# Mutating an antibody Fv against a START-like domain

The target is a START-like domain-containing protein from a Bacteroidota bacterium.

Target sequence: MVERVKLDLEFVIKSSPTILFQYLSTPSGLVEWFCDDVNIKGSKSYIFFWDGEENPAELVKKVNGKLVKFKLLNNPAEEYFQFEVTKDELTGDIGLLITDFVDADEVEDMNMIWESQVSDLRHALGLA

Starting Fv, numbered sequentially along each chain: VH: QVQLKESGPGLVAPSQSLSITCTVSGFSLTSKLVNWVRQPPGKGLEWLGMILRKGKEKYNSALKSRLSISKDNSKSQVFLKMNSLHTDDTARYYCARVQGSLLDYWGQGTTLTVSS VL: DIQMTQSPASLSASVGETVTITCRASGNIDEYLAWYQQKQGKSPQLLVYYTDELADGVPSRFSGSGSGTQYSLKINSLQPEDFGSYYCQHNLFWPYTFGGGTKLEIK

Predicted structure:
Amino acid sequence: MVERVKLDLEFVIKSSPTILFQYLSTPSGLVEWFCDDVNIKGSKSYIFFWDGEENPAELVKKVNGKLVKFKLLNNPAEEYFQFEVTKDELTGDIGLLITDFVDADEVEDMNMIWESQVSDLRHALGLA
Amino acid sequence: QVQLKESGPGLVAPSQSLSITCTVSGFSLTSKLVNWVRQPPGKGLEWLGMILRKGKEKYNSALKSRLSISKDNSKSQVFLKMNSLHTDDTARYYCARVQGSLLDYWGQGTTLTVSS
Amino acid sequence: DIQMTQSPASLSASVGETVTITCRASGNIDEYLAWYQQKQGKSPQLLVYYTDELADGVPSRFSGSGSGTQYSLKINSLQPEDFGSYYCQHNLFWPYTFGGGTKLEIK
């Protein structure tokens, strides 16, 4: 049985927190970096698409301007992924905290995948 | 500097097809999306549609059977096509850059008149 | 699809007055609402986003508010350059429909 581990990644994103949150929480924003397409049924039922494959999800928590949490329905019930807008109290830097759950032997691969997606996010924001 | 410029035929007869080109500069179509919006004379704005990074198309529900949106990333161009034109399709057609679902930069628009 | 109902359709006011434009959504748009300003003969420009955030360069006399299905744009101390049309738009999920517009005429 492969152990599942929690992955926490933090990135500095030189953008306004409100604009960043729109990229984390809206269909137009999400399709610019996170997924190829997304459909919503009702207020909480999402379907994310990667390479034509459907990935059903549920929006389980949203704090406007701050945090959005999704549960992939094909994953274990206690797992989720989460995007959070952060602000460094000393520097004022705006950041993105990503939480995910992955197989313990896939941590390095998943780090690289998230780094690639965040690179796409920076390009979409006009940062790189 | 970010710029968008629409170009189209100006005058088209009813039942024919429209093709409008949006040429962009100052950003890449591989990282930013573009929406199409139209405005009939003396009336309000109407969202028409967009094309996603990987080519999925999203349309105004009432017009989707007549619309086609495509792009050529290497030419920095987005295309709007509409068939079976009516005089009601007379409008100024805009393309606009998307930032997070917001339309932060707009072209000047190009006027289409549908008349016999 | 969510429809946006905007009022009034037209409005006349004097320089220095305060005006309010309203926008009602046919369903909850969770504060994903933007306002655009269109001056006569020009393209629209983003004015306010996420209900109450001013776009860069927009004077503080503009303010947005609202929640759920009810939203407003307020212009304090109206100036001559504020003449034109104003449109709300929701951006919760496509299609991203606009309100019908408000034409603001300065006396």

Nothing here comes from an experiment: the structures and all changes in binding are computed predictions.

## VL CDR2 near the target's Thr18

The first mutant, VL Y50L, ranks level with the starting design, which remains the reference (the best design so far). VL Tyr50 lies against target Thr18 and Asn64 and hydrogen-bonds to the latter, whereas leucine only grazes target Gln22. VL Glu31 picks up a bond to that asparagine, which may offset the loss.

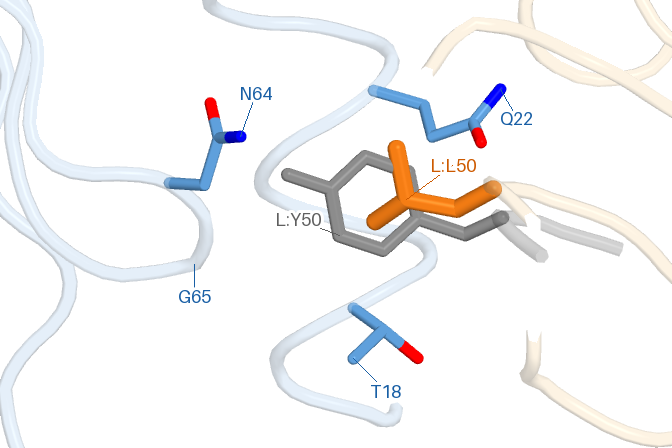
VL Y50L, with the old side chain in gray, the new one in orange, and target Thr18, Gln22 and Asn64 in blue. Here and below, any dashes link polar atoms that lie close in one sampled model; only those that persist from model to model count as bonds in the text.

## The VH loops and VL CDR3

VH S101Q, in CDR3, reduces predicted binding. The serine only brushes target Thr26 and Ser28, while glutamine rests against both and hydrogen-bonds to the threonine. These added contacts do not explain the decline, and serine stays.

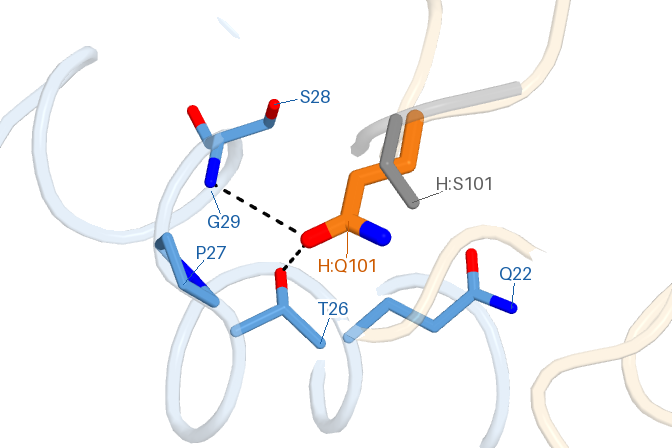
VH S101Q beside target Thr26, Pro27 and Ser28.

With VH K54Y + VH Q99V + VL F93I, predicted binding is unchanged, so none is kept. Each new side chain retains its target neighbors: Asp36 for the tyrosine, Tyr23 for the valine, and Pro27 and Ile40 for the isoleucine. The salt bridge to target Asp36 disappears, while the VH backbone gains hydrogen bonds to target Gly29 and Glu32. Gains and losses may cancel, but the mutations cannot be judged separately.

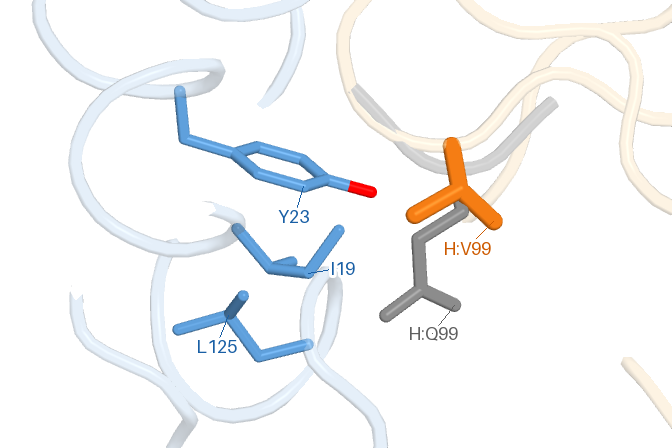
VH Q99V among target Ile19, Tyr23 and Leu125.

The CDR1 mutant VH K32F ranks lower than the reference and is dropped. Lysine both touches target Ala124 and hydrogen-bonds to its backbone; phenylalanine keeps the contact but has no donor in its side chain. VH Arg53 also loses its bond to the backbone of target Val31. These losses seem to outweigh the contacts gained elsewhere.

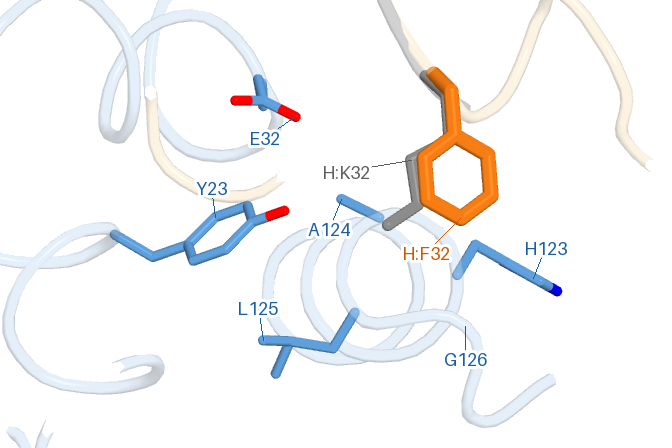
VH K32F near target Tyr23, Glu32 and Ala124.

VL F93D improves predicted binding and becomes the reference. The phenylalanine in CDR3 spans target Pro27 and Ile40, while aspartate reaches only the proline. Its neighbors do more, however: VL Asn91 now hydrogen-bonds to target Gln22, and VL Trp94 to target Ser28. A smaller, polar residue may let the whole loop settle more favorably.

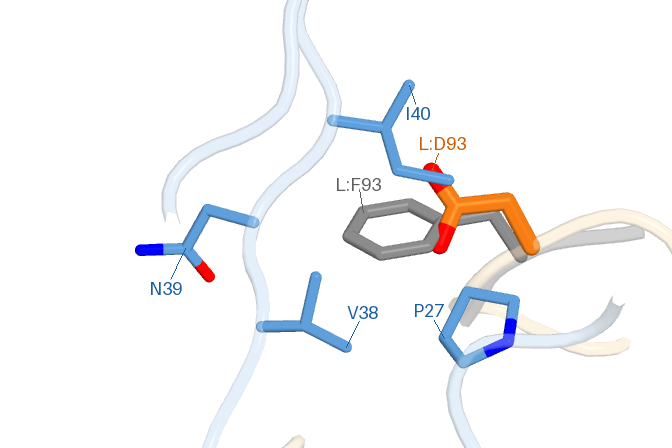
VL F93D with target Pro27, Val38 and Ile40.

Predicted binding is reduced by VH V98Y, so CDR3 keeps its valine. That residue makes only glancing contact with target Tyr23 and Glu32, and tyrosine adds a hydrogen bond to target Ser28. Yet VH Arg53 loses its bonds to the backbone of target Val31 and Cys35, and VH Leu52 leaves target Asp37. The larger ring may make its own contact at the expense of CDR2.

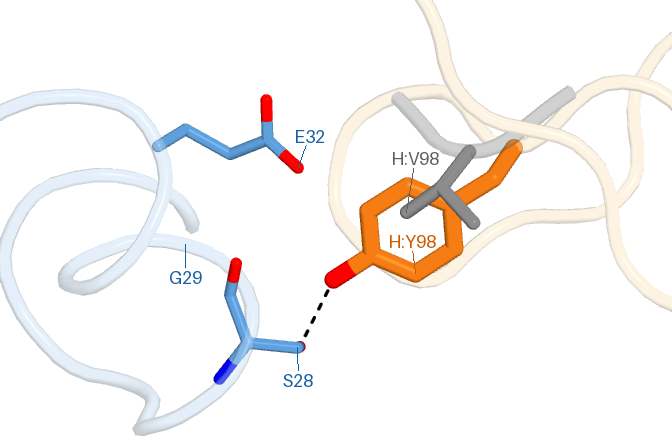
VH V98Y facing target Ser28, Gly29 and Glu32.

## Around the target's Ile19, Tyr23 and Ala124

The framework mutation VL Y49H leaves predicted binding unchanged and is not adopted. Histidine covers target Thr18 and Ile19 as tyrosine does, and adds a hydrogen bond to target Gln22. Meanwhile VL Trp94 loses its bond to target Ser28, possibly an even trade.

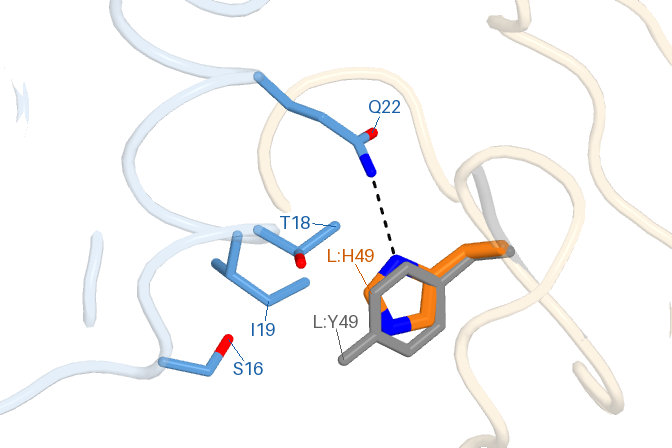
VL Y49H alongside target Thr18, Ile19 and Gln22.

VH S31D + VH K32N + VH G100A ranks higher, and all three mutations enter the reference. VH Asp31 sits against target His123, as the serine does. VH Asn32 preserves the hydrogen bond to the backbone of target Ala124 and exchanges a bond to target Tyr23 for one to target Glu32. VH Ala100 adds a methyl group and nestles against target Gln22 and Tyr23, its backbone bond also moving to target Glu32.

Closer packing with the polar anchor intact plausibly outweighs the bonds that VL Trp94 and Tyr96 lose to target Ser28. No single mutation can take the credit.

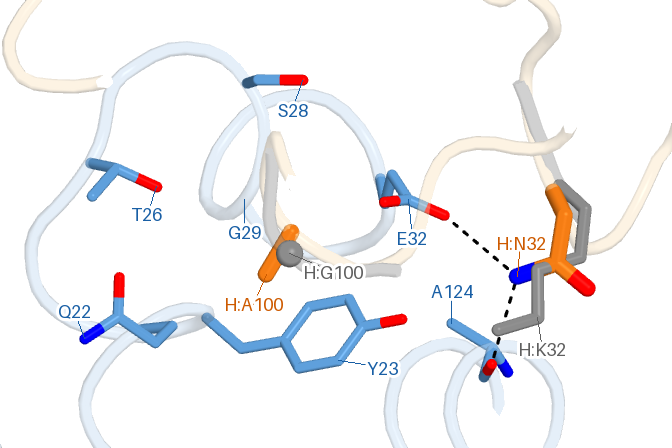
VH G100A and VH K32N amid target Gln22, Tyr23, Glu32 and Ala124.

For VH A100T + VL Y49M + VL Y50H, predicted binding is sharply reduced, and the reference stands. VH Thr100 gives up alanine's packing with target Gln22 and Tyr23 and meets target Leu125 instead. VL Met49 finds no stable partner, leaving target Thr18 and Ile19 to VL His50. VH Asn32 and Arg53 lose bonds to the target backbone as well. Such scattered changes suggest a shifted pose, though any of the mutations could be responsible.

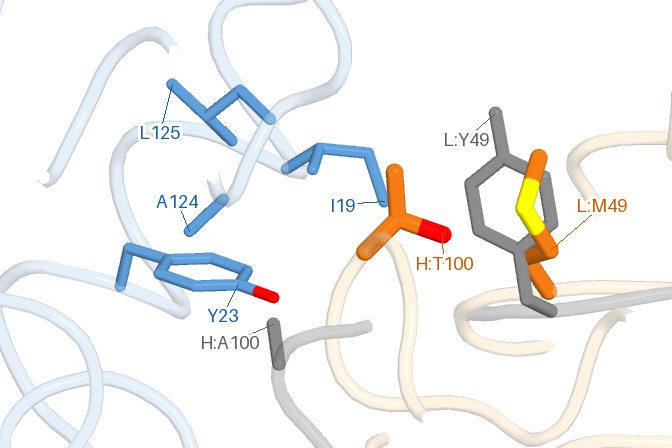
VH A100T and VL Y49M near target Ile19, Tyr23, Ala124 and Leu125, with the old binder overlaid on the new pose.

VH Q99F ranks higher and is carried forward. Glutamine lies against target Ile19 and Tyr23; phenylalanine bridges target Ile19 and Leu125, both natural partners for a nonpolar ring. Nearby, VH Ala100 loses its bond to target Glu32 but reaches target Ile19, and VH Ser101 hydrogen-bonds to target Thr26 and the Gly29 backbone. Reach may matter along with hydrophobicity, since valine here, tried only in combination, brings no net gain.

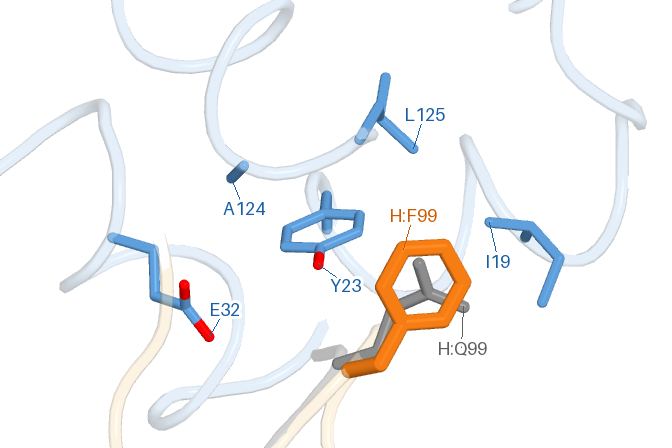
VH Q99F beside target Ile19, Tyr23 and Leu125.

Predicted binding holds steady with VL Y50W, and tyrosine is retained. The larger ring trades target Thr18 for target Phe21, Gln22 and Asn64. VL Glu53 loses its bond to target Thr18, and VH Arg53 parts from target Trp33. As leucine is also neutral, this position appears tolerant of size.

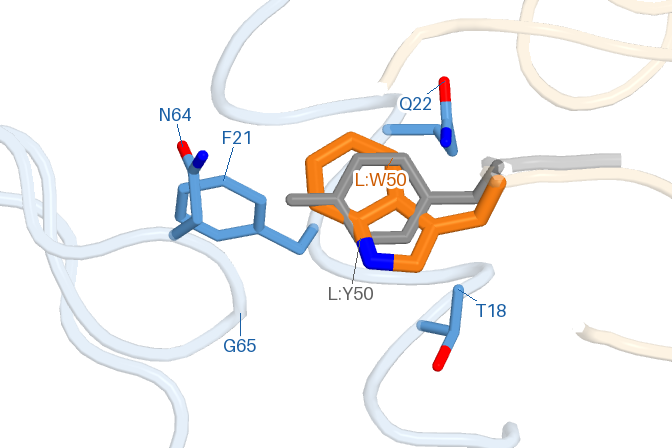
VL Y50W with target Thr18, Phe21, Gln22 and Asn64.

VH N32F ranks far lower than the reference and is discarded. Once again, phenylalanine touches target Ala124 but cannot supply the hydrogen bond to its backbone. VH Arg53 loses its bonds to the backbone of target Val31 and Cys35, along with its contact with target Trp33. The repeated pattern suggests that this site needs a donor, has little room for a ring, or both.

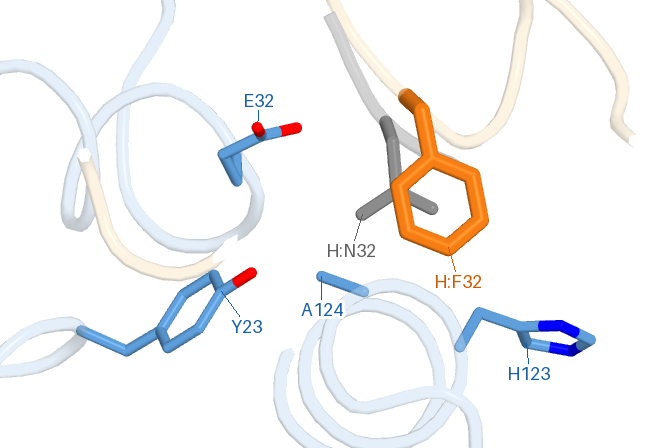
VH N32F next to target Tyr23, His123 and Ala124.

VL Y49L ranks about the same and is not kept. Leucine only skims target Thr18 and Ile19, which the tyrosine ring covers. VH Ser101 gains packing with target Thr26, while VH Ala100 loses it with target Tyr23. An aromatic ring at this framework position seems dispensable.

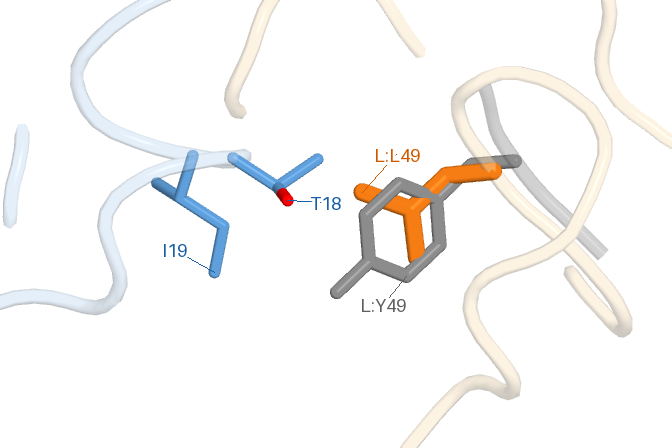
VL Y49L opposite target Thr18 and Ile19.

## VH CDR2 and the target's acidic patch

With VH K54R, predicted binding is unchanged, so lysine remains. Arginine preserves the contact and salt bridge with target Asp36 and adds a bridge to target Asp51. An extra ion pair may yield little because the charges must shed water to form it.

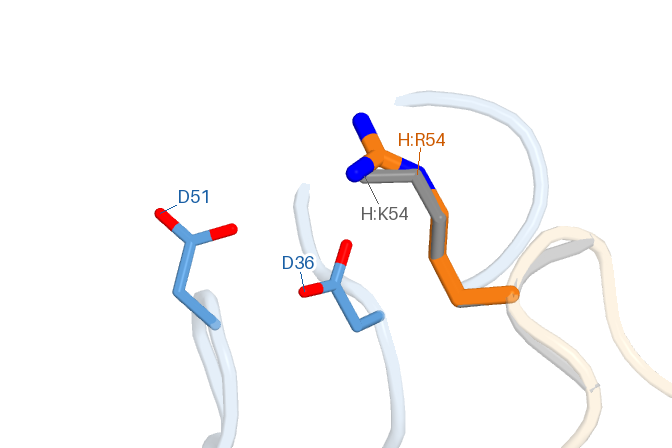
VH K54R with target Asp36 and Asp51.

## The whole interface

The best design overall carries VH S31D + VH K32N + VH Q99F + VH G100A + VL F93D. It ranks far higher than the start, and its interface is predicted with confidence.

Final Fv: VH: QVQLKESGPGLVAPSQSLSITCTVSGFSLTDNLVNWVRQPPGKGLEWLGMILRKGKEKYNSALKSRLSISKDNSKSQVFLKMNSLHTDDTARYYCARVFASLLDYWGQGTTLTVSS VL: DIQMTQSPASLSASVGETVTITCRASGNIDEYLAWYQQKQGKSPQLLVYYTDELADGVPSRFSGSGSGTQYSLKINSLQPEDFGSYYCQHNLDWPYTFGGGTKLEIK

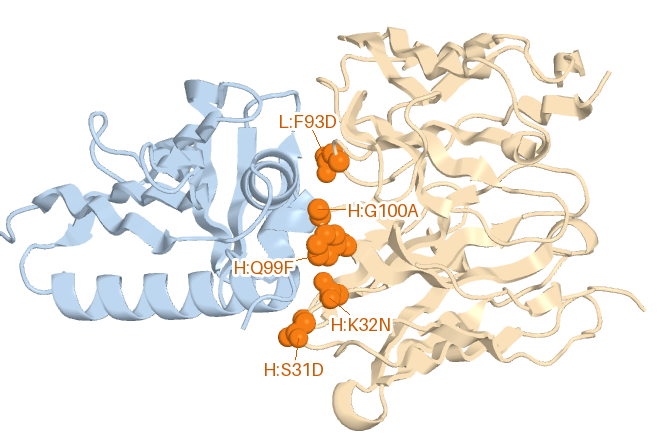
The final complex, with the target in pale blue, the binder in pale orange and the side chains that differ from the start as orange spheres.

The predictions favor a VH CDR3 with one large hydrophobic side chain among small ones: VH Phe99 against target Ile19 and Leu125, Ala100 against target Gln22 and Tyr23, and Ser101 bonded to target Thr26. They also favor a donor such as asparagine at VH 32, aimed at the backbone of target Ala124, and aspartate over phenylalanine at VL 93.

In VH CDR2, basic residues meet target Asp36, Asp37 and Asp120. VH Arg53 is never mutated, but most lower-ranking mutants break some of its bonds to the target backbone, so these look worth protecting. Single mutations at VL 49, VL 50 and VH 54 make little predicted difference.

The predictions argue against phenylalanine at VH 32, tyrosine at VH 98 and glutamine at VH 101. Added bulk needs judging by what it does to the neighboring loops as well as by the contacts it makes itself.